User: A tyrosine just beyond a pair of acidic residues marks a site on RaiA, a ribosome-associated translation inhibitor from the Parcubacteria group. What would suit this surface in a 90-residue minibinder?

Target: MRTSIKTTRLILTSAISDYIDKKITDIEKFVDKEDQSAAVHVEIEKTTAHHHAGDIFRAEINLHIAGKDFRAEATKEDLYAALDEIKDEIIRELSSHKTKKQTLIKKGGRLIKSRLRGLSQE

Starting binder: MKSERERYAEAAERLVARYGGDRRAALRELARRLGVSPESVRSVLRAYDRRPERLGYAYLTLIAFAPGEDERAARAREEVEEVMREALRR

The two are predicted to dock like this:
Amino acid sequence: MRTSIKTTRLILTSAISDYIDKKITDIEKFVDKEDQSAAVHVEIEKTTAHHHAGDIFRAEINLHIAGKDFRAEATKEDLYAALDEIKDEIIRELSSHKTKKQTLIKKGGRLIKSRLRGLSQE
Amino acid sequence: MKSERERYAEAAERLVARYGGDRRAALRELARRLGVSPESVRSVLRAYDRRPERLGYAYLTLIAFAPGEDERAARAREEVEEVMREALRR
């Protein structure tokens, strides 16, 4: 799966990169290996707290799978907690969606024919 | 088998021993080496105080604040990264 990471007001250290890569590996379990369009984009930001003291971290994940987009966002005082939360939320969204769509895709041609027939018969 | 959180916490205790005698002192010493602002140190300490089991994440957060071009800061960041990377590998 194609992966990109954008940081704002943070250095993308190898520790952050490695941490995110491990979370993406968990997400990849929900992605068909034959889906060449699959892509994940992670953004992390240290916001300058302009209404309160201290730094606040925003994490966002955008995932493109089988022509669909999934998104999760979290804002926390703990950067790594924000990363954990977007990973957990995106997996929850994928798990719910996967029950119907990725299982169909993994069955190959029958999956495709079944979807087309369903759309035609409605 | 140890969770990621447990591995990071153990690695953080090694960093505590290296930088200071207690967790707060160690984070302040690391921040001093990194050139991290006092405001950012207070933010990290506040998050850590609420979730002490997340001490490893405090270190990983501090090293991302560093400007990155100061030789002292670069060495401190590399040291933390190496310790934490080793923790992820077991």
């Amino acid at each position: 799966m194609r992966t990109s990471i954008k940081t704002t007001r943070l250095i993308l250290t190898s520790a952050i990169s490695d941490y995110i890569d491990k979370k993406i590996t968990d997400i990849e379990k929900f992605v068909d290996k034959e889906d060449q369009s699959a892509a994940v984009h992670v953004e992390i930001e240290k916001t300058t707290a302009h209404h309160h003291a201290g730094d606040i971290f925003r994490a966002e994940i955008n995932l493109h799978i089988a022509g669909k987009d999934f998104r999760a966002e979290a804002t926390k005082e703990d950067l790594y907690a924000a990363l954990d939360e977007i990973k957990d939320e995106i997996i929850r969204e994928l798990s719910s969606h996967k029950t119907k769509k990725q299982t169909l895709i993994k069955k190959g041609g029958r999956l495709i024919k079944s979807r087309l027939r369903g759309l035609s018969q409605e | 088998m140890k969770s990621e959180r447990e591995r990071y916490a153990e690695a953080a205790e090694r960093l505590v021993a290296r930088y200071g005698g207690d967790r707060r002192a160690a984070l302040r010493e690391l921040a001093r080496r990194l050139g991290v602002s006092p405001e950012s140190v207070r933010s990290v300490l506040r998050a850590y105080d609420r979730r002490p089991e997340r001490l490893g994440y405090a270190y990983l957060t501090l090293i991302a604040f560093a400007p990155g071009e100061d030789e002292r800061a670069a060495r401190a960041r590399e040291e933390v990264e190496e310790v934490m990377r080793e923790a992820l590998r077991r």

Advisor: That tyrosine is target Y80, and the binder's fourth helix lies against it, with the third and fifth helices reaching neighbouring patches. Every structure and binding outcome here is computed, not measured.

User: The first step makes the binder substitutions E4->Q, I63->T, G68->K and E81->Y. E4 forms a salt bridge with target K22, E81 hydrogen-bonds to target S14, and I63 and G68 graze target T13 and I11. Tighter or looser binding?

Advisor: Far looser, by prediction, with no reliable placement of the binder. Losing the glutamates' polar contacts may matter, but no substitution is tested alone.

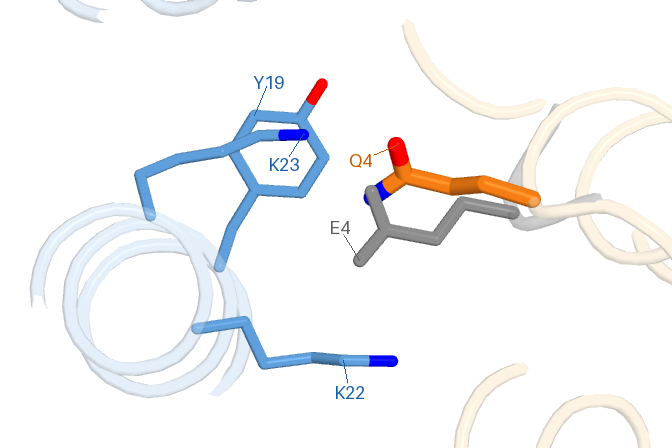
E4->Q laid onto the earlier pose near target Y19, K22 and K23, with the old side chain gray, the new one orange and target residues blue. These views use one predicted model apiece and draw its polar contacts as dashes; only those that persist from model to model count as bonds in the text.

User: In helix 4, T61 rests on target F57, and F65 on target L10, K46 and F57. Would a variant with T61->N and F65->A bind less well than the start?

Advisor: No, it is predicted to bind better and becomes the current lead. N61 hydrogen-bonds to target D78 and the L79 backbone and touches Y80, while A65 makes a backbone hydrogen bond to target K46. The amide probably suits this polar spot, and alanine may let the helix settle closer.

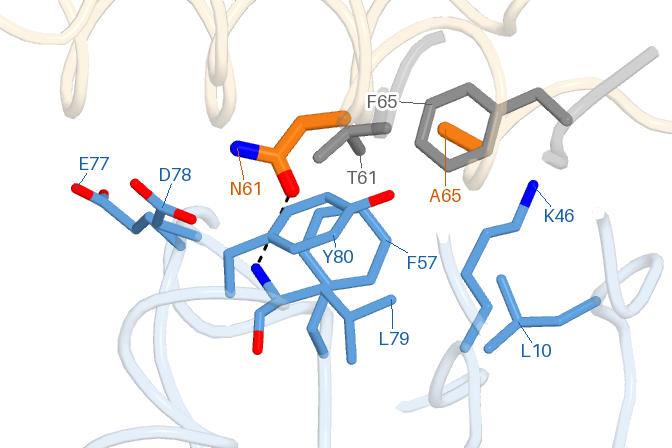
T61->N and F65->A with target K46, F57, D78, L79 and Y80.

User: R46 pairs with target E77 and bonds to the A53 backbone, while I63 and L88 brush target T13 and K22. Categorise R46->V, I63->S and L88->W together: affinity-enhancing, affinity-reducing or affinity-neutral.

Advisor: Strongly affinity-reducing in the prediction, which finds no dependable pose. Valine cannot keep the salt bridge, and tryptophan may be too bulky.

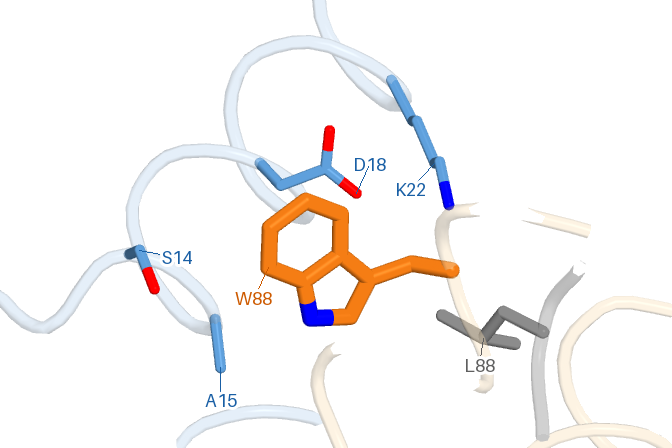
L88->W with target S14, A15, D18 and K22.

User: What would you expect from A47->P, E81->S and L88->I? A47 sits against target E77, E81 now only skims target T13 to A15, and L88 brushes target K22.

Advisor: Probably much weaker binding, and the modelled complex is uncertain. Proline inside helix 3 is a plausible cause, since it disrupts helical hydrogen bonding.

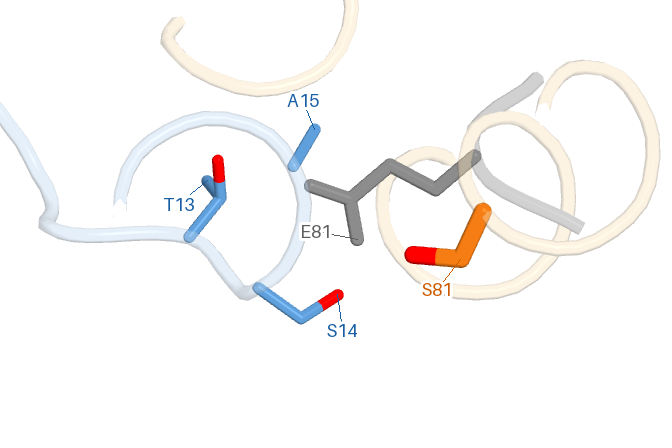
E81->S laid onto the earlier pose, beside target T13, S14 and A15.

User: Next come S40->L, V44->H, A64->Y and G68->V. A64 lies against target F57, while S40 grazes target K46 and I56, V44 target E77, and G68 target I11. Tighter or looser?

Advisor: Much looser, as computed, with no convincing pose. Every side chain grows, so crowding is a reasonable guess.

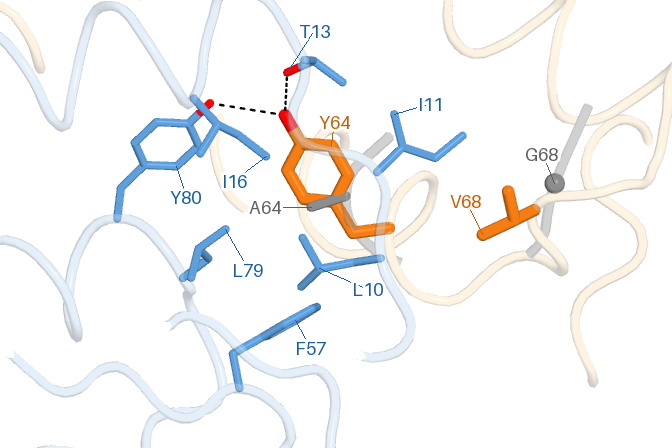
A64->Y and G68->V with target I11, I16, F57 and L79.

User: Binder Y57 contacts target Y19 and Y80, while G68 and L88 hardly reach target I11 and K22. Would Y57->F, G68->E and L88->R bind less well than the current lead?

Advisor: No, predicted binding improves, and this becomes the current lead. Binder F57 keeps both tyrosine contacts. E68 lies along target R9, L10 and I11, bonding to the L10 backbone. R88, in helix 5, hydrogen-bonds to target S14 and touches A15 and D18. These long side chains seem to widen the interface, each near an opposite charge.

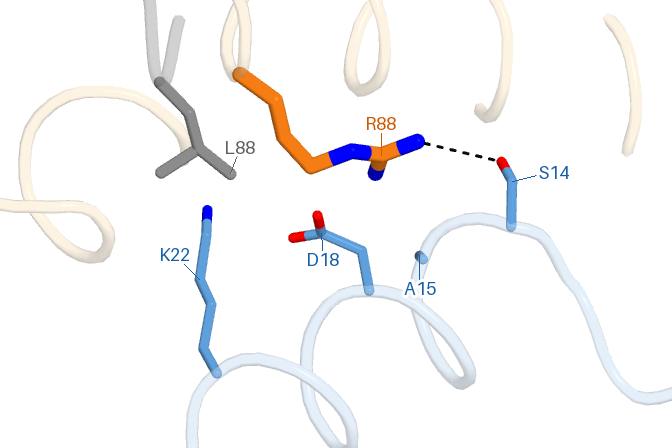
L88->R with target S14, A15, D18 and K22.

User: E39 touches target A53, and A64 meets target F57 while its backbone bonds to target K46. How would you categorise E39->M with A64->L?

Advisor: Affinity-reducing, by prediction. L64 additionally reaches target I16 and L79, but M39 only skims target H52 and G54, and hydrogen bonds from S40 to the target D55 backbone and from A65 to target K46 disappear. Leucine may gain packing at the cost of close approach.

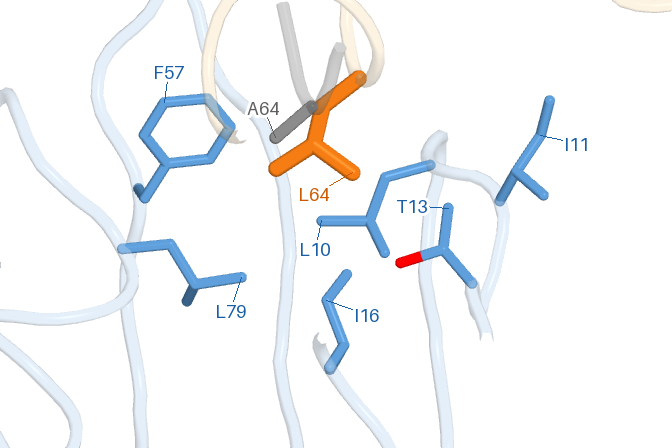
A64->L with target I16, F57 and L79.

User: What should R46->D, N61->I and R88->L do to binding? R46 pairs with target E77, N61 bonds to target D78 and L79, and R88 to target S14.

Advisor: Probably weaken it greatly; no trustworthy pose is predicted. Aspartate would face another acid, and neither hydrophobic side chain can hydrogen-bond.

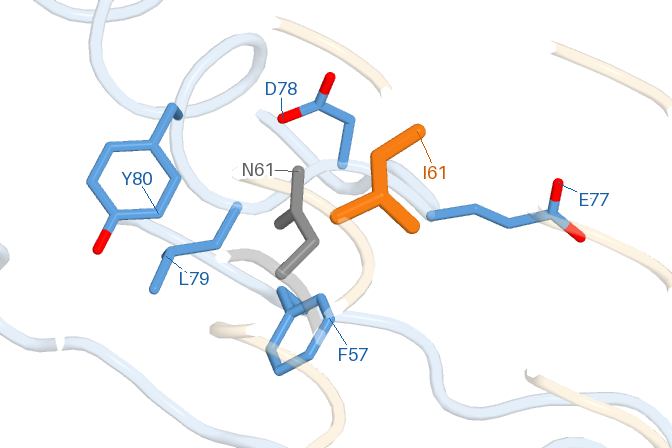
N61->I laid onto the earlier pose, near target D78, L79 and Y80.

User: Binder F57 leans on target Y19 and Y80, and L60 on target A15 and Y80. Tighter or looser after F57->Q and L60->Y?

Advisor: Far looser in the prediction, with no settled placement. Glutamine gives up the aromatic ring and tyrosine needs more room than leucine, so either could spoil the fit around target Y80.

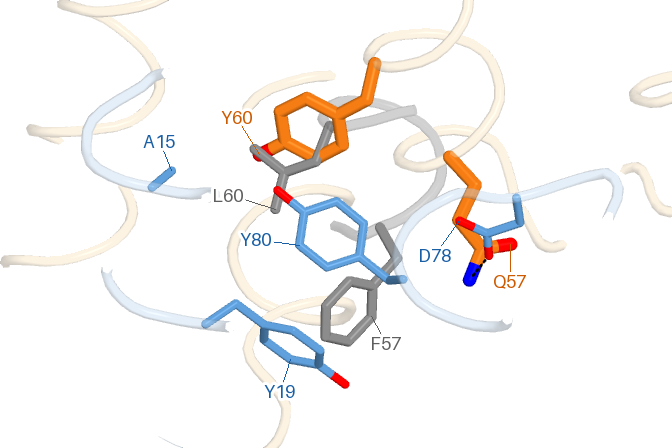
L60->Y and F57->Q with target A15, Y19, D78 and Y80.

User: A65 bonds through its backbone to target K46, binder R77 grazes target I11 and T13, and E81 touches target T13 and bonds to S14. Would A65->D, R77->Y and E81->A bind less well?

Advisor: Yes, much less well, as modelled, and the pose is unresolved. Removing the bonds to target S14 could contribute, as could burying a charge at binder position 65.

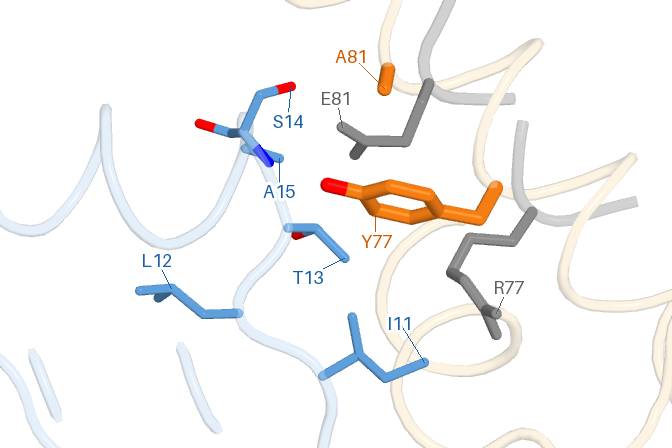
R77->Y and E81->A laid onto the earlier pose, near target I11, T13 and S14.

User: Categorise A11->G, F57->Y and A65->F. A11 has no stable target contact, binder F57 meets target Y19 and Y80, and A65 bonds to target K46.

Advisor: Strongly affinity-reducing, as computed. Y57 keeps both tyrosine contacts and F65 meets target F57, but the binder shifts and S40 loses its bonds to target D55. The restored ring at 65 may displace it, though glycine could also loosen helix 1.

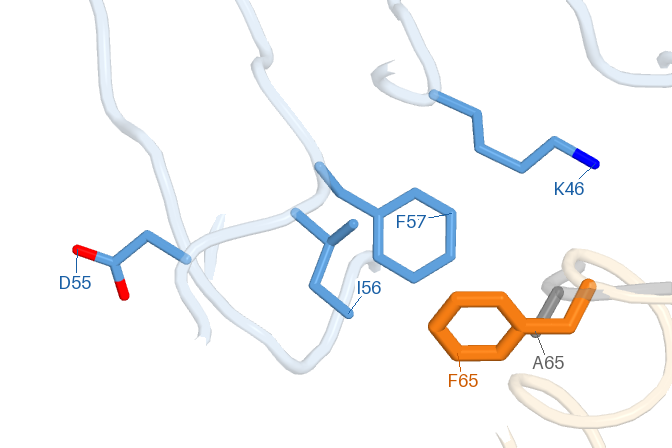
A65->F with target K46, D55, I56 and F57.

User: What do you expect of A64->F with E68->G? A64 contacts target K46 and F57, and E68 runs along target R9 to I11.

Advisor: Probably much weaker binding, with no credible modelled pose. Glycine has no side chain to hold that target loop, and phenylalanine may overfill the space at 64.

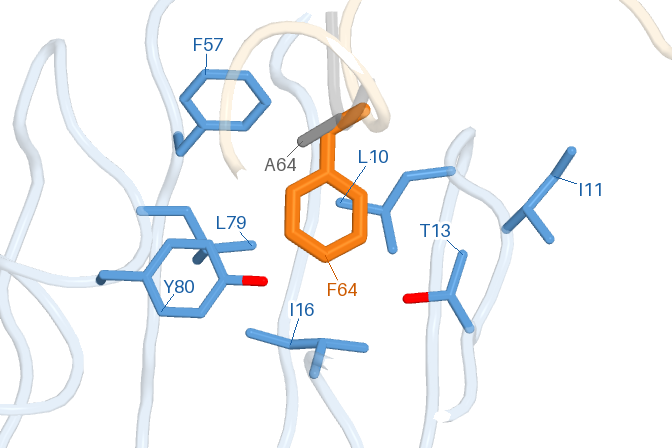
A64->F with target I16, F57, L79 and Y80.

User: E39 touches target A53, S43 bonds to target E77, R54 pairs with target D78, and E68 lines target R9 to I11. Tighter or looser after E39->V, S43->T, R54->E and E68->N?

Advisor: Predicted to be far looser. V39 loses steady contact, T43 merely rests against target E77, N68 keeps only target I11, and E54 sits near target D78. Turning that salt bridge into repulsion likely contributes.

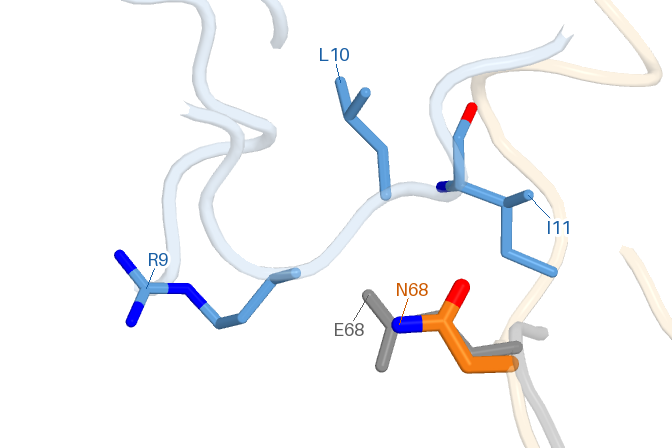
E68->N with target R9, L10 and I11.

User: This step combines A9->L, L30->I, A47->M and R75->E, at positions with no steady target contact in the current lead. Would it bind less well?

Advisor: No, it is predicted to bind better and becomes the current lead. M47 reaches from helix 3 to target E77 and D78, perhaps covering their side-chain carbons. The others remain out of contact, so the interface cannot explain any part they play.

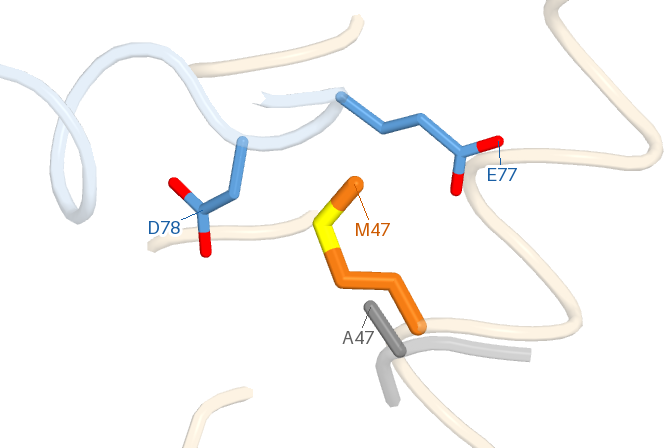
A47->M with target E77 and D78.

User: Y8 in helix 1 grazes target D18, and R23 in helix 2 has no lasting target contact. Which category fits Y8->H with R23->P?

Advisor: Strongly affinity-reducing, in the prediction. H8 meets target Y19, and the contacts do not explain the drop. Proline may disturb the binder's fold.

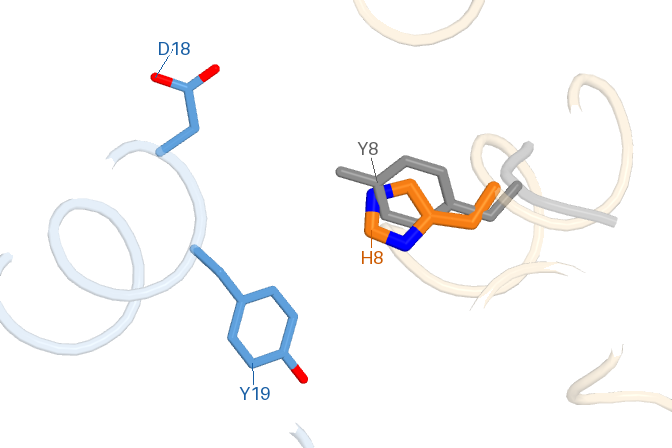
Y8->H with target D18 and Y19.

User: What would M47->A, A64->F, A65->S and E69->S do, if anything? M47 covers target E77 and D78, A64 touches target F57, both alanines bond to target K46, and E69 has no steady partner.

Advisor: They are expected to weaken binding greatly. F64 contacts target I16, F57, L79 and Y80, yet the binder moves, A47 loses contact, S65 only skims target K46, and E4 leaves target Y19 and K22. The large ring may wedge the surfaces out of alignment.

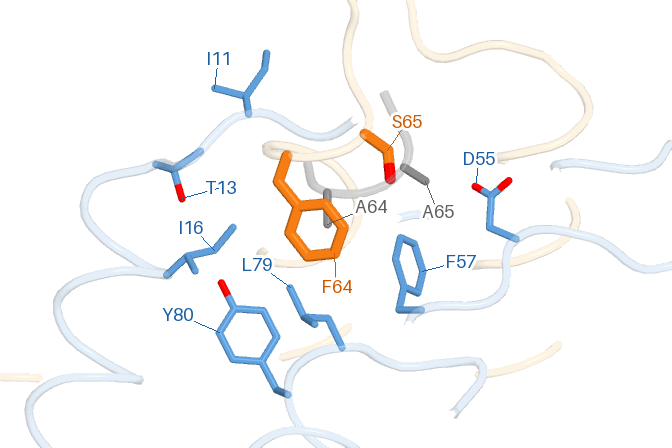
A64->F and A65->S with target I16, D55, F57, L79 and Y80.

User: Which design comes out best overall?

Advisor: The current lead, predicted to bind far better than the start. It carries A9->L, L30->I, A47->M, Y57->F, T61->N, F65->A, G68->E, R75->E and L88->R.

Its sequence: MKSERERYLEAAERLVARYGGDRRAALREIARRLGVSPESVRSVLRMYDRRPERLGFAYLNLIAAAPEEDERAAEAREEVEEVMREARRR

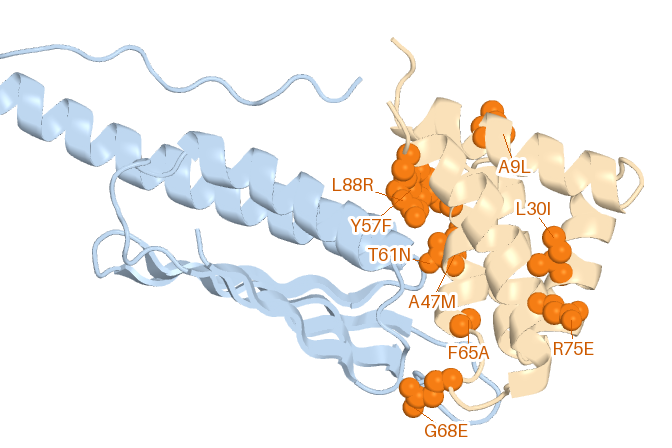
The whole final complex, target pale blue and binder pale orange, with side chains that differ from the start as orange spheres.

User: So what does this target want from a binder?

Advisor: The predictions favor a hydrophobic centre, with binder F57 against target Y19 and Y80 and L60 against Y80. Beside it they favor an amide at 61 for target D78 and the L79 backbone, and alanines at 64 and 65, whose backbones bond to target K46.

The target's acidic E77 and D78 suit binder arginines at 46 and 54, serine at 43 and methionine at 47. Around the rim, the favored binder residues are polar: E4 for target K22, S40 for target D55, E68 for the target R9 to I11 loop, and E81 and R88 for target S14.

Because the substitutions come in groups, each preference is an inference. With that limit, the predictions argue against bulk at 64 and 65 even when it adds contacts, acids facing target E77 and D78, stripping the rim's polar side chains, and proline inside helices.